Scientist: The target is the flagellar protein FliJ from an unclassified Helicobacter.

Target sequence: MIKQLISLVKIAKQNVDLQEKSVQACASEIRLKFEYIDSLNYELQNADVPKSGSFKDYQSQKVYMQGFLYEIEKTYEEVALLKLKKKELEEVLKAFNIEYEKLKYIYDKESLRLKKEKESLEAKSLDSISNLLYANKGYNHEKNSTNSSM

Starting minibinder: IEELIAEEESNQAEIERLAAIKAELFTELSALKAAVAASGGGSDEQEEAMEAVRERMRVNWIEALRLLRRNGELEKEIEALQ

Predicted complex (target, then binder):
């Protein structure tokens, strides 16, 4: 019984740990996308503001900025998808944590039960030795409390 | 003609104002990134603050592009009337 519980708790903990790594990997992908957006904004910061009022100057600046805007907007769309994926992974993580906590609780209860059982048997063995040493009529009344927590 | 020139000049002033704001936003983002690096990792609050600055940058330069496109149209109209 306890060996099977140890195995189940171990598997449940492994599932939690692997799922945590999957969430972290998705979060890292999101951070990389934002670093890319920041690099594009940095390049755009260095762009000249139009200094003249000619159509050609406005069009040149527009075309330049549109190239960066397209890539920024595309990258934001990718971030939105990754955020949805991260949310789904986090819901699975919650389920794995609940299963782990349930199995851990069952294991902890069974482990405590077995510990108390061992302590009770050790106390009864000591009582048996005490009774043998004091096996005259003055000591035959059983006053050893087996309820002492040990 | 005078109205079109006035609109173009107003839009140009706004484009320049938006560029100055964008530079301030970039400085703010860089400071937030430095604070995250100094603390050895970002909190949810720090990441939300950085995303808010990035969103303001995005809105800023979408507006700048709108004004640039409008001024290109105004220049074509002004030339056609001259």

Colleague: All structures and outcomes here are computed predictions, untested by experiment.

Scientist: What does the binder swap Arg69Trp do?

Colleague: Arg69, on the binder's second helix, rests against target Lys62. Predicted binding is essentially unchanged, so the starting sequence remains the working design. Tryptophan meets the same lysine, and its ring apparently offers no advantage.

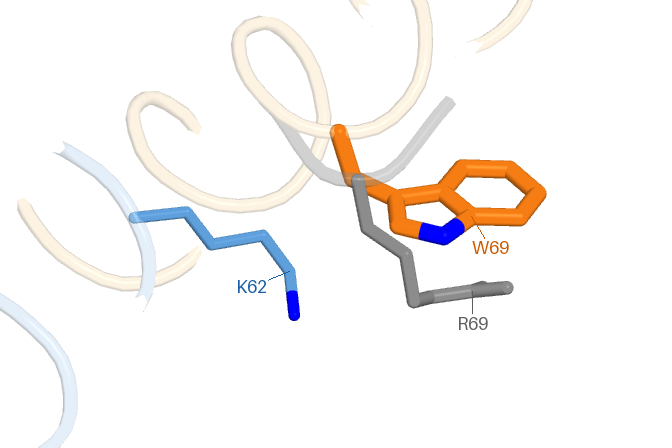
Arg69Trp beside target Lys62, with the old side chain gray, the new one orange and target residues blue. In every panel, a dashed line is a polar contact in that particular model; the discussion ignores those that don't recur across predictions.

Scientist: And Glu8Asn/Gln12Lys/Lys33Arg, on the first helix?

Colleague: Glu8 hydrogen-bonds to target Tyr58, Gln12 to target Pro50's backbone, and Lys33 forms a salt bridge with target Asp38. The prediction comes out level. Those hydrogen bonds go, but Lys12 leans on Tyr58, perhaps compensating, and Arg33 preserves the bridge.

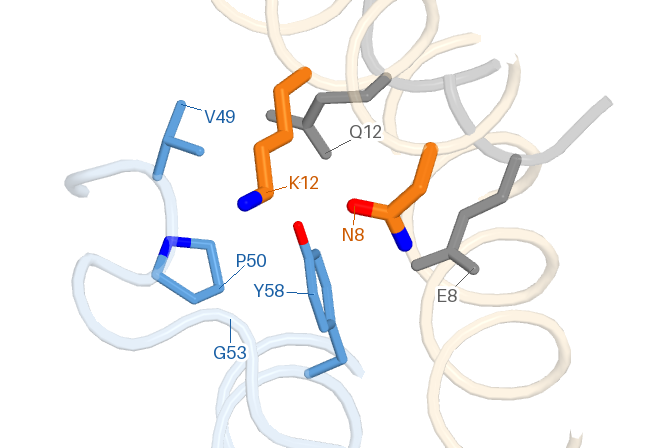
Gln12Lys and Glu8Asn with target Pro50 and Tyr58.

Scientist: What about Ile15Gly/Glu16Leu/Glu47Ala?

Colleague: Ile15 and Glu16, on the first helix, graze target Val49, while Glu47, on the second, grazes target Arg31. Predicted binding is far weaker. No reliable pose emerges, so contacts cannot explain it, though glycine may destabilize the helix.

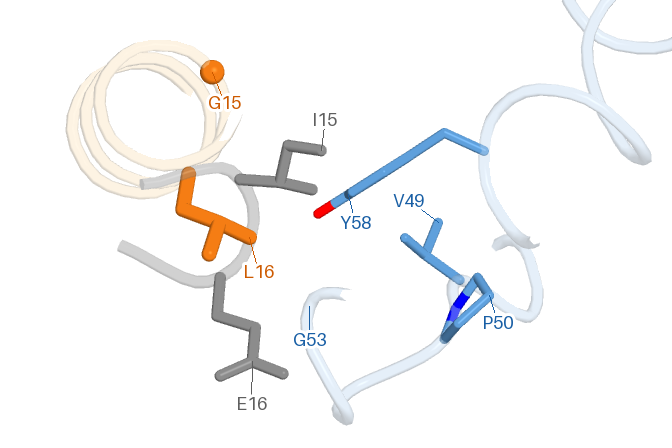
Glu16Leu and Ile15Gly with target Val49 and Pro50.

Scientist: How does Glu8His/Ala64His/Glu75Phe fare?

Colleague: Glu8 bonds to target Tyr58. On the second helix, Ala64 brushes target Met65, and Glu75 lies against target Ser54, Phe55 and Tyr58. This trial comes out far behind in the prediction. Its placement is too uncertain to read contacts from, although the added rings might crowd the interface.

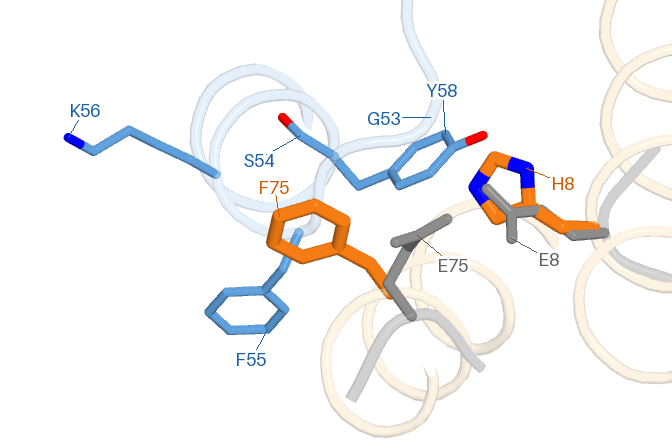
Glu75Phe and Glu8His, overlaid on the working design's pose, with target Ser54, Phe55 and Tyr58.

Scientist: What happens with Ile15Leu/Met57Gln/Arg69Asp?

Colleague: Ile15 skims target Val49, while the second helix's Met57 and Arg69 contact target Asn41 and Lys62, respectively. The variant is predicted to bind better and becomes the working design. Leu15 settles against Val49, Gln57 scarcely reaches Asn41, and Asp69 forms a salt bridge with Lys62. Binder Gln12 also gains a hydrogen bond to target Tyr58. Closer hydrophobic contact and complementary charge could both help, but no swap can take sole credit.

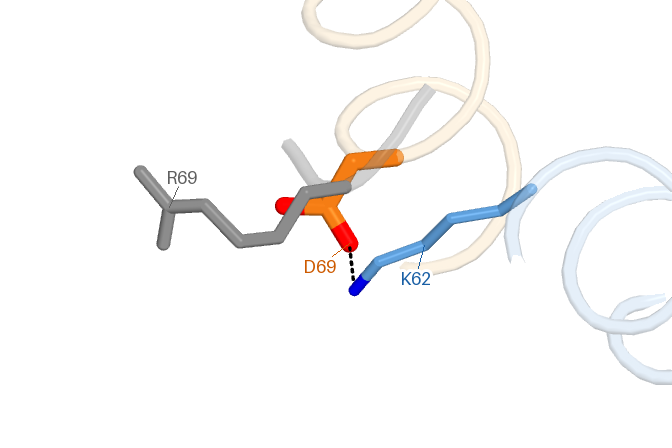
Arg69Asp beside target Lys62.

Scientist: And Gln12Arg/Leu68Gln/Asp69Leu?

Colleague: Gln12 bonds to target Pro50 and Tyr58, and Asp69 pairs with target Lys62. Neighboring Leu68 nestles among target Pro50, Tyr58, Gln61 and Met65. Here predicted binding is weaker. Arg12 bonds to target Lys51's backbone instead, Leu69 cannot form the salt bridge, and Gln68 trades its pocket for target Val49. A polar side chain may suit that largely hydrophobic pocket poorly.

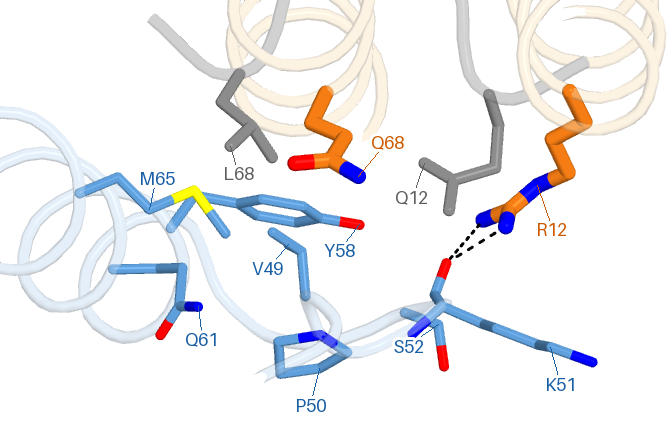
Leu68Gln and Gln12Arg with target Val49, Pro50, Lys51 and Tyr58.

Scientist: What does Asp69Gly do alone?

Colleague: It removes the side chain paired with target Lys62, and the prediction hardly moves. Gly69 only brushes the lysine, while binder Gln57 gains a hydrogen bond to target Asn41. The salt bridge therefore seems dispensable, or its loss is offset. The working design keeps Asp69.

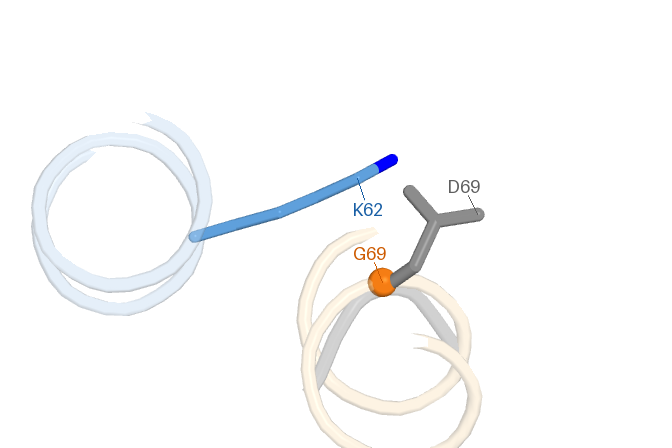
Asp69Gly beside target Lys62.

Scientist: How about Arg58Lys, on the second helix?

Colleague: Arg58 forms a salt bridge with target Glu73 and lies against target Tyr76. Predicted binding stays about the same. Lysine touches both without the bridge, suggesting that another long, positive side chain suffices.

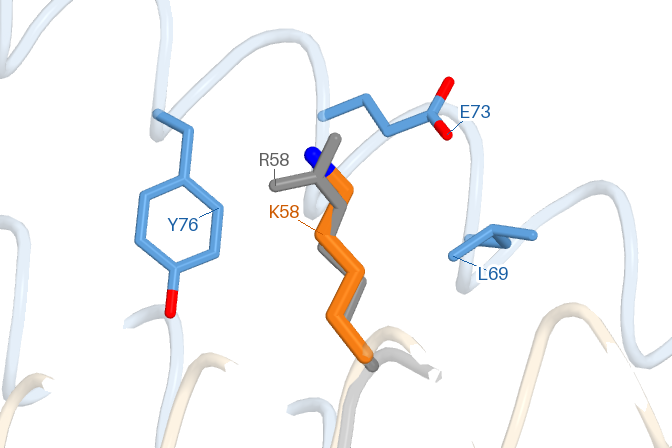
Arg58Lys with target Glu73 and Tyr76.

Scientist: And Trp61Leu?

Colleague: Trp61, midway along the second helix, hydrogen-bonds to target Asn41 and contacts target Leu44, Met65 and Leu69. Leucine comes out ahead in the prediction and joins the working design. It keeps those hydrophobic partners, while binder Gln57 bonds to Asn41 and binder Lys22 to Leu44's backbone. Binder Leu68 also exchanges target Met65 for Lys62. The smaller side chain probably fits this patch while letting polar neighbors reach the target.

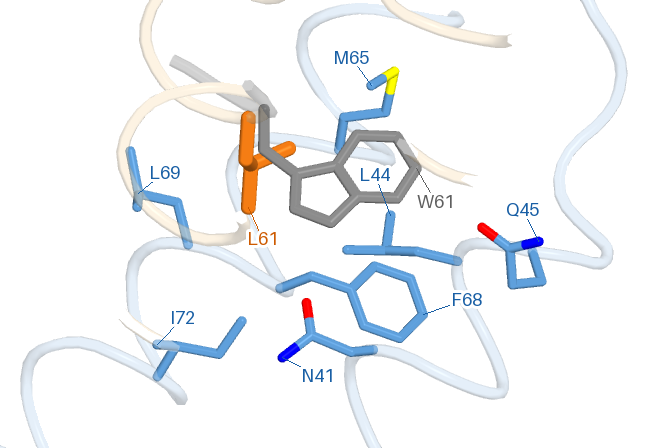
Trp61Leu with target Asn41, Leu44, Met65 and Leu69.

Scientist: What comes of Lys22Arg/Ala23Ser/Glu63Lys?

Colleague: On the first helix, Lys22 makes that backbone bond and contacts target Gln45, which Ala23 grazes. Glu63, on the second, has no lasting target partner. The prediction is effectively a tie. Arg22 loses the bond, Ser23 still grazes Gln45 and Lys63 stays unengaged, so these positions seem fairly tolerant.

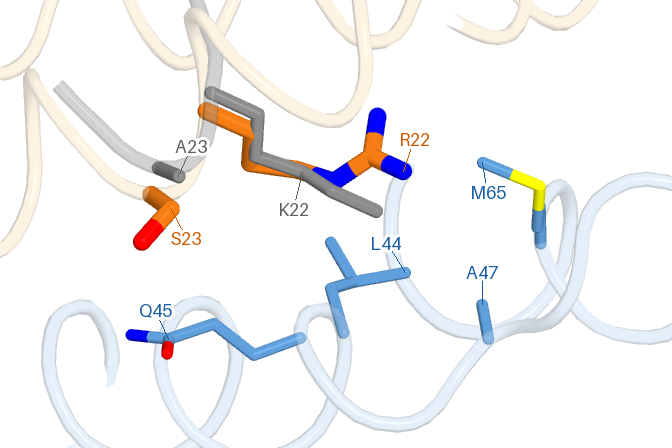
Lys22Arg and Ala23Ser with target Leu44 and Gln45.

Scientist: What about Glu75Gln?

Colleague: Glu75 sits against target Gly53, Ser54, Phe55 and Tyr58, where a loop meets a helix. The variant is predicted to bind about equally well. Glutamine keeps all those contacts, so shape probably matters more than charge here.

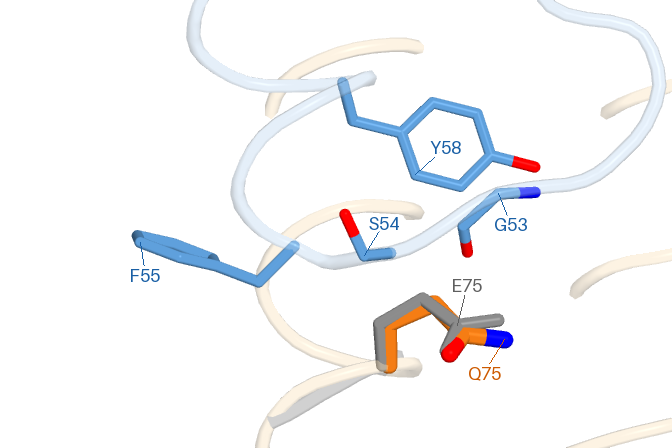
Glu75Gln with target Gly53, Ser54, Phe55 and Tyr58.

Scientist: And Arg54Leu/Glu55Tyr/Arg58Ile, on the second helix?

Colleague: Arg54 touches target Phe34 and pairs with target Asp38. Arg58 pairs with target Glu73 and meets target Tyr76, which Glu55 skims. This combination is predicted to bind worse. Leu54 now contacts target Ile37, Asp38 and Asn41, Ile58 contacts target Asn41, Ile72 and Tyr76, and Tyr55 remains peripheral. The binder shifts, and its Glu8 and Gln12 lose their hydrogen bonds. The arginines' charges may help hold the helices in register.

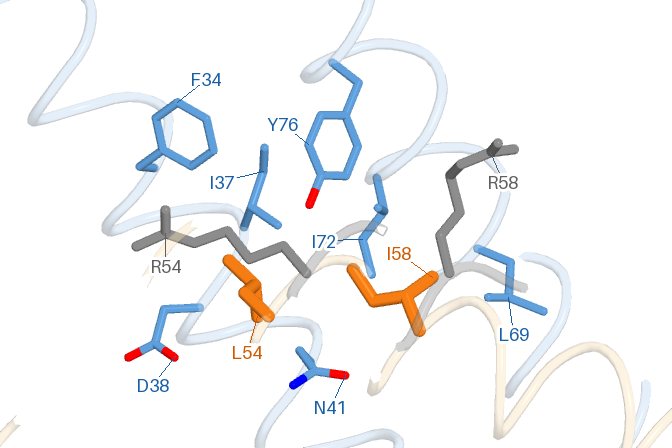
Arg58Ile and Arg54Leu with target Phe34, Asp38, Asn41 and Tyr76.

Scientist: What does Lys22Arg do by itself?

Colleague: Lys22 bonds to target Leu44's backbone and rests on target Gln45. There is no real change in predicted binding. Arginine makes only glancing contact with target Leu44 and Met65, again suggesting that the bond is optional.

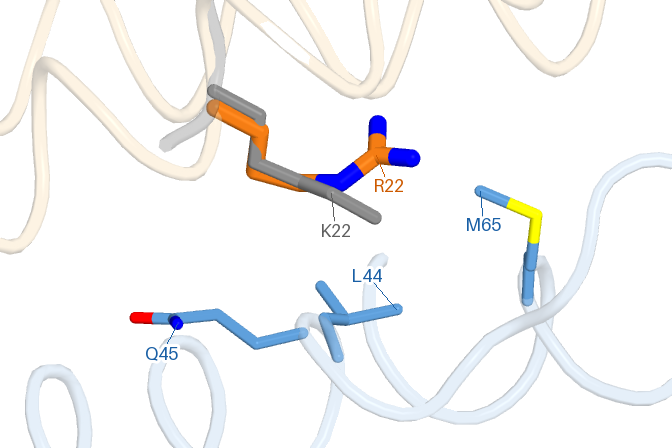
Lys22Arg with target Leu44, Gln45 and Met65.

Scientist: How does Lys22Ile/Leu68Phe/Glu75Asp do?

Colleague: Lys22 has that same bond, Leu68 sits among target Pro50, Tyr58, Gln61 and Lys62, and Glu75 meets the target's loop and Phe55. Predicted binding is much weaker. Ile22 retains only target Gln45, Phe68 reaches target Val49 and Met65, and Asp75 bonds to the backbone of target Ser54 and Phe55. Binder Glu8 loses its bond to Tyr58. The contacts don't readily explain so large a drop, though the bulkier ring or shorter acid may strain the fit.

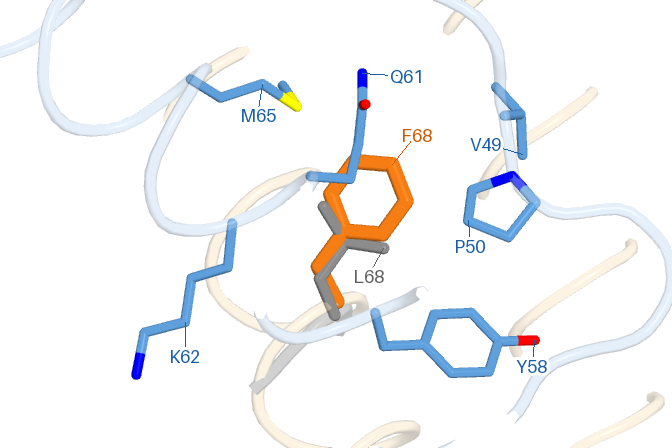
Leu68Phe with target Val49, Pro50, Tyr58, Gln61 and Met65.

Scientist: And Val59Ile?

Colleague: Val59, on the second helix, makes no sustained contact with the target. The trial comes out even in the prediction. Isoleucine finds no partner either, which probably explains it.

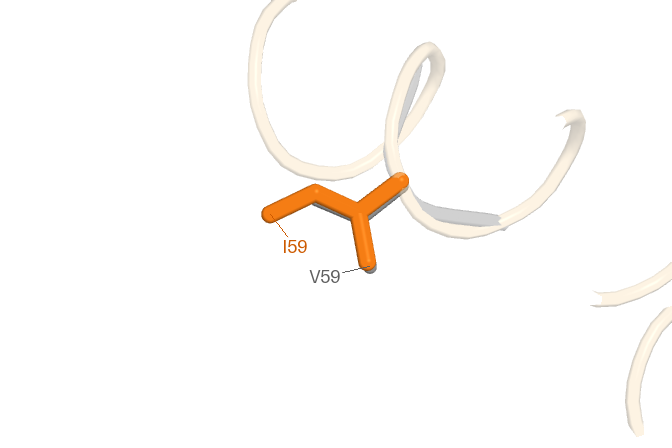
Val59Ile, with no target residue near enough to draw.

Scientist: What happens with Phe26Tyr/Arg54His/Leu68Tyr?

Colleague: Phe26, on the first helix, lies against target Tyr42 and Gln45. Arg54 pairs with target Asp38, and Leu68 occupies the pocket by target Pro50. The variant comes out behind in the prediction. Tyr26 keeps its partners and Tyr68 stays in the pocket. His54 hydrogen-bonds to Asp38 and, through its backbone, to target Tyr76. The lost salt bridge or extra bulk at position 68 could be responsible.

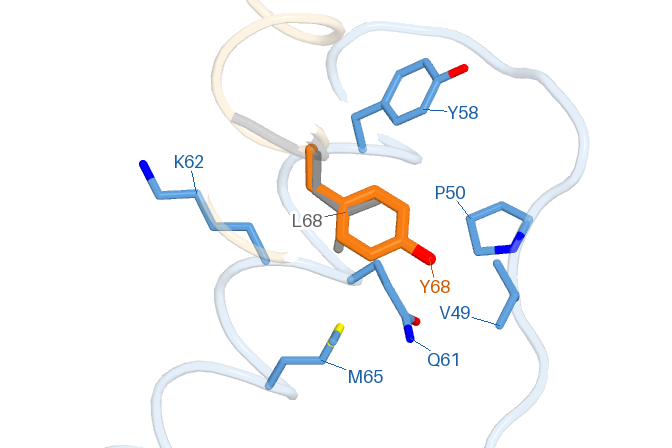
Leu68Tyr with target Pro50, Tyr58, Gln61 and Met65.

Scientist: How about Leu29Ile/Arg54Ala/Glu75His?

Colleague: Leu29, on the first helix, brushes Arg54's partner, target Asp38, and Glu75 spans the target's loop and Tyr58. The result is weaker predicted binding. Ile29 changes little, and Ala54 keeps target Phe34 but loses the bridge. His75 bonds to target Gly53's backbone but leaves Tyr58. Losing Arg54 is again a plausible cause, though it isn't isolated.

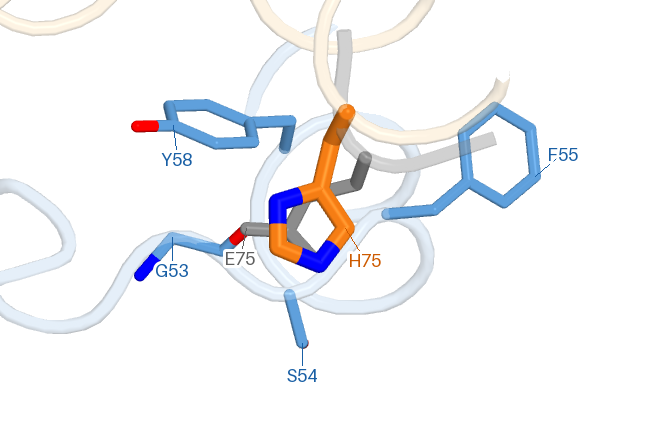
Glu75His with target Gly53, Ser54, Phe55 and Tyr58.

Scientist: And Gly72Ala?

Colleague: Gly72, on the second helix, lightly touches target Phe55 and Tyr58. Predicted binding holds steady. Alanine's methyl group rests on Phe55, apparently too small an addition to matter.

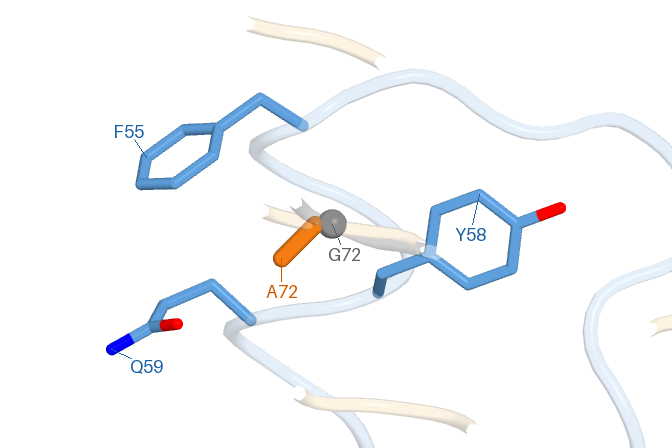
Gly72Ala with target Phe55 and Tyr58.

Scientist: Which design is best overall?

Colleague: The predictions favor the working design carrying Ile15Leu/Met57Gln/Trp61Leu/Arg69Asp. It is predicted to bind better than the start, with a confidently modelled interface.

Final sequence: IEELIAEEESNQAELERLAAIKAELFTELSALKAAVAASGGGSDEQEEAMEAVRERQRVNLIEALRLLDRNGELEKEIEALQ

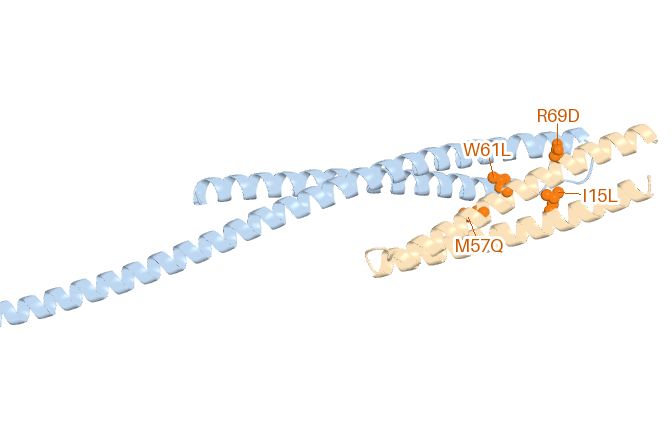
The final complex, with the target pale blue, the binder pale orange and side chains that differ from the start as orange spheres.

Scientist: So what does this target want from a binder?

Colleague: The predictions favor medium-sized hydrophobic side chains along the binder's second helix: Leu61 and Leu65 against target Met65 and Leu69, and Leu68 beside target Pro50 and Tyr58. Only Leu61 has a predicted benefit traced to a single swap.

Around that core, they favor complementary charges, with binder Lys33 and Arg54 facing target Asp38, arginine or lysine at 58 facing target Glu73, and Glu51 facing target Lys83, although position 51 is never varied. Glutamate or glutamine suits binder position 75. On the first helix, Leu15 meets target Val49, Phe26 meets target Tyr42, and polar residues at 8 and 12 address target Tyr58. Binder position 69 appears tolerant, and 22, 59 and 72 accept conservative swaps.

The predictions lean against removing Arg54, polar or aromatic residues at 68, rings or aspartate at 75, and glycine at 15. Each of those cautions comes from combined swaps, so each remains an inference.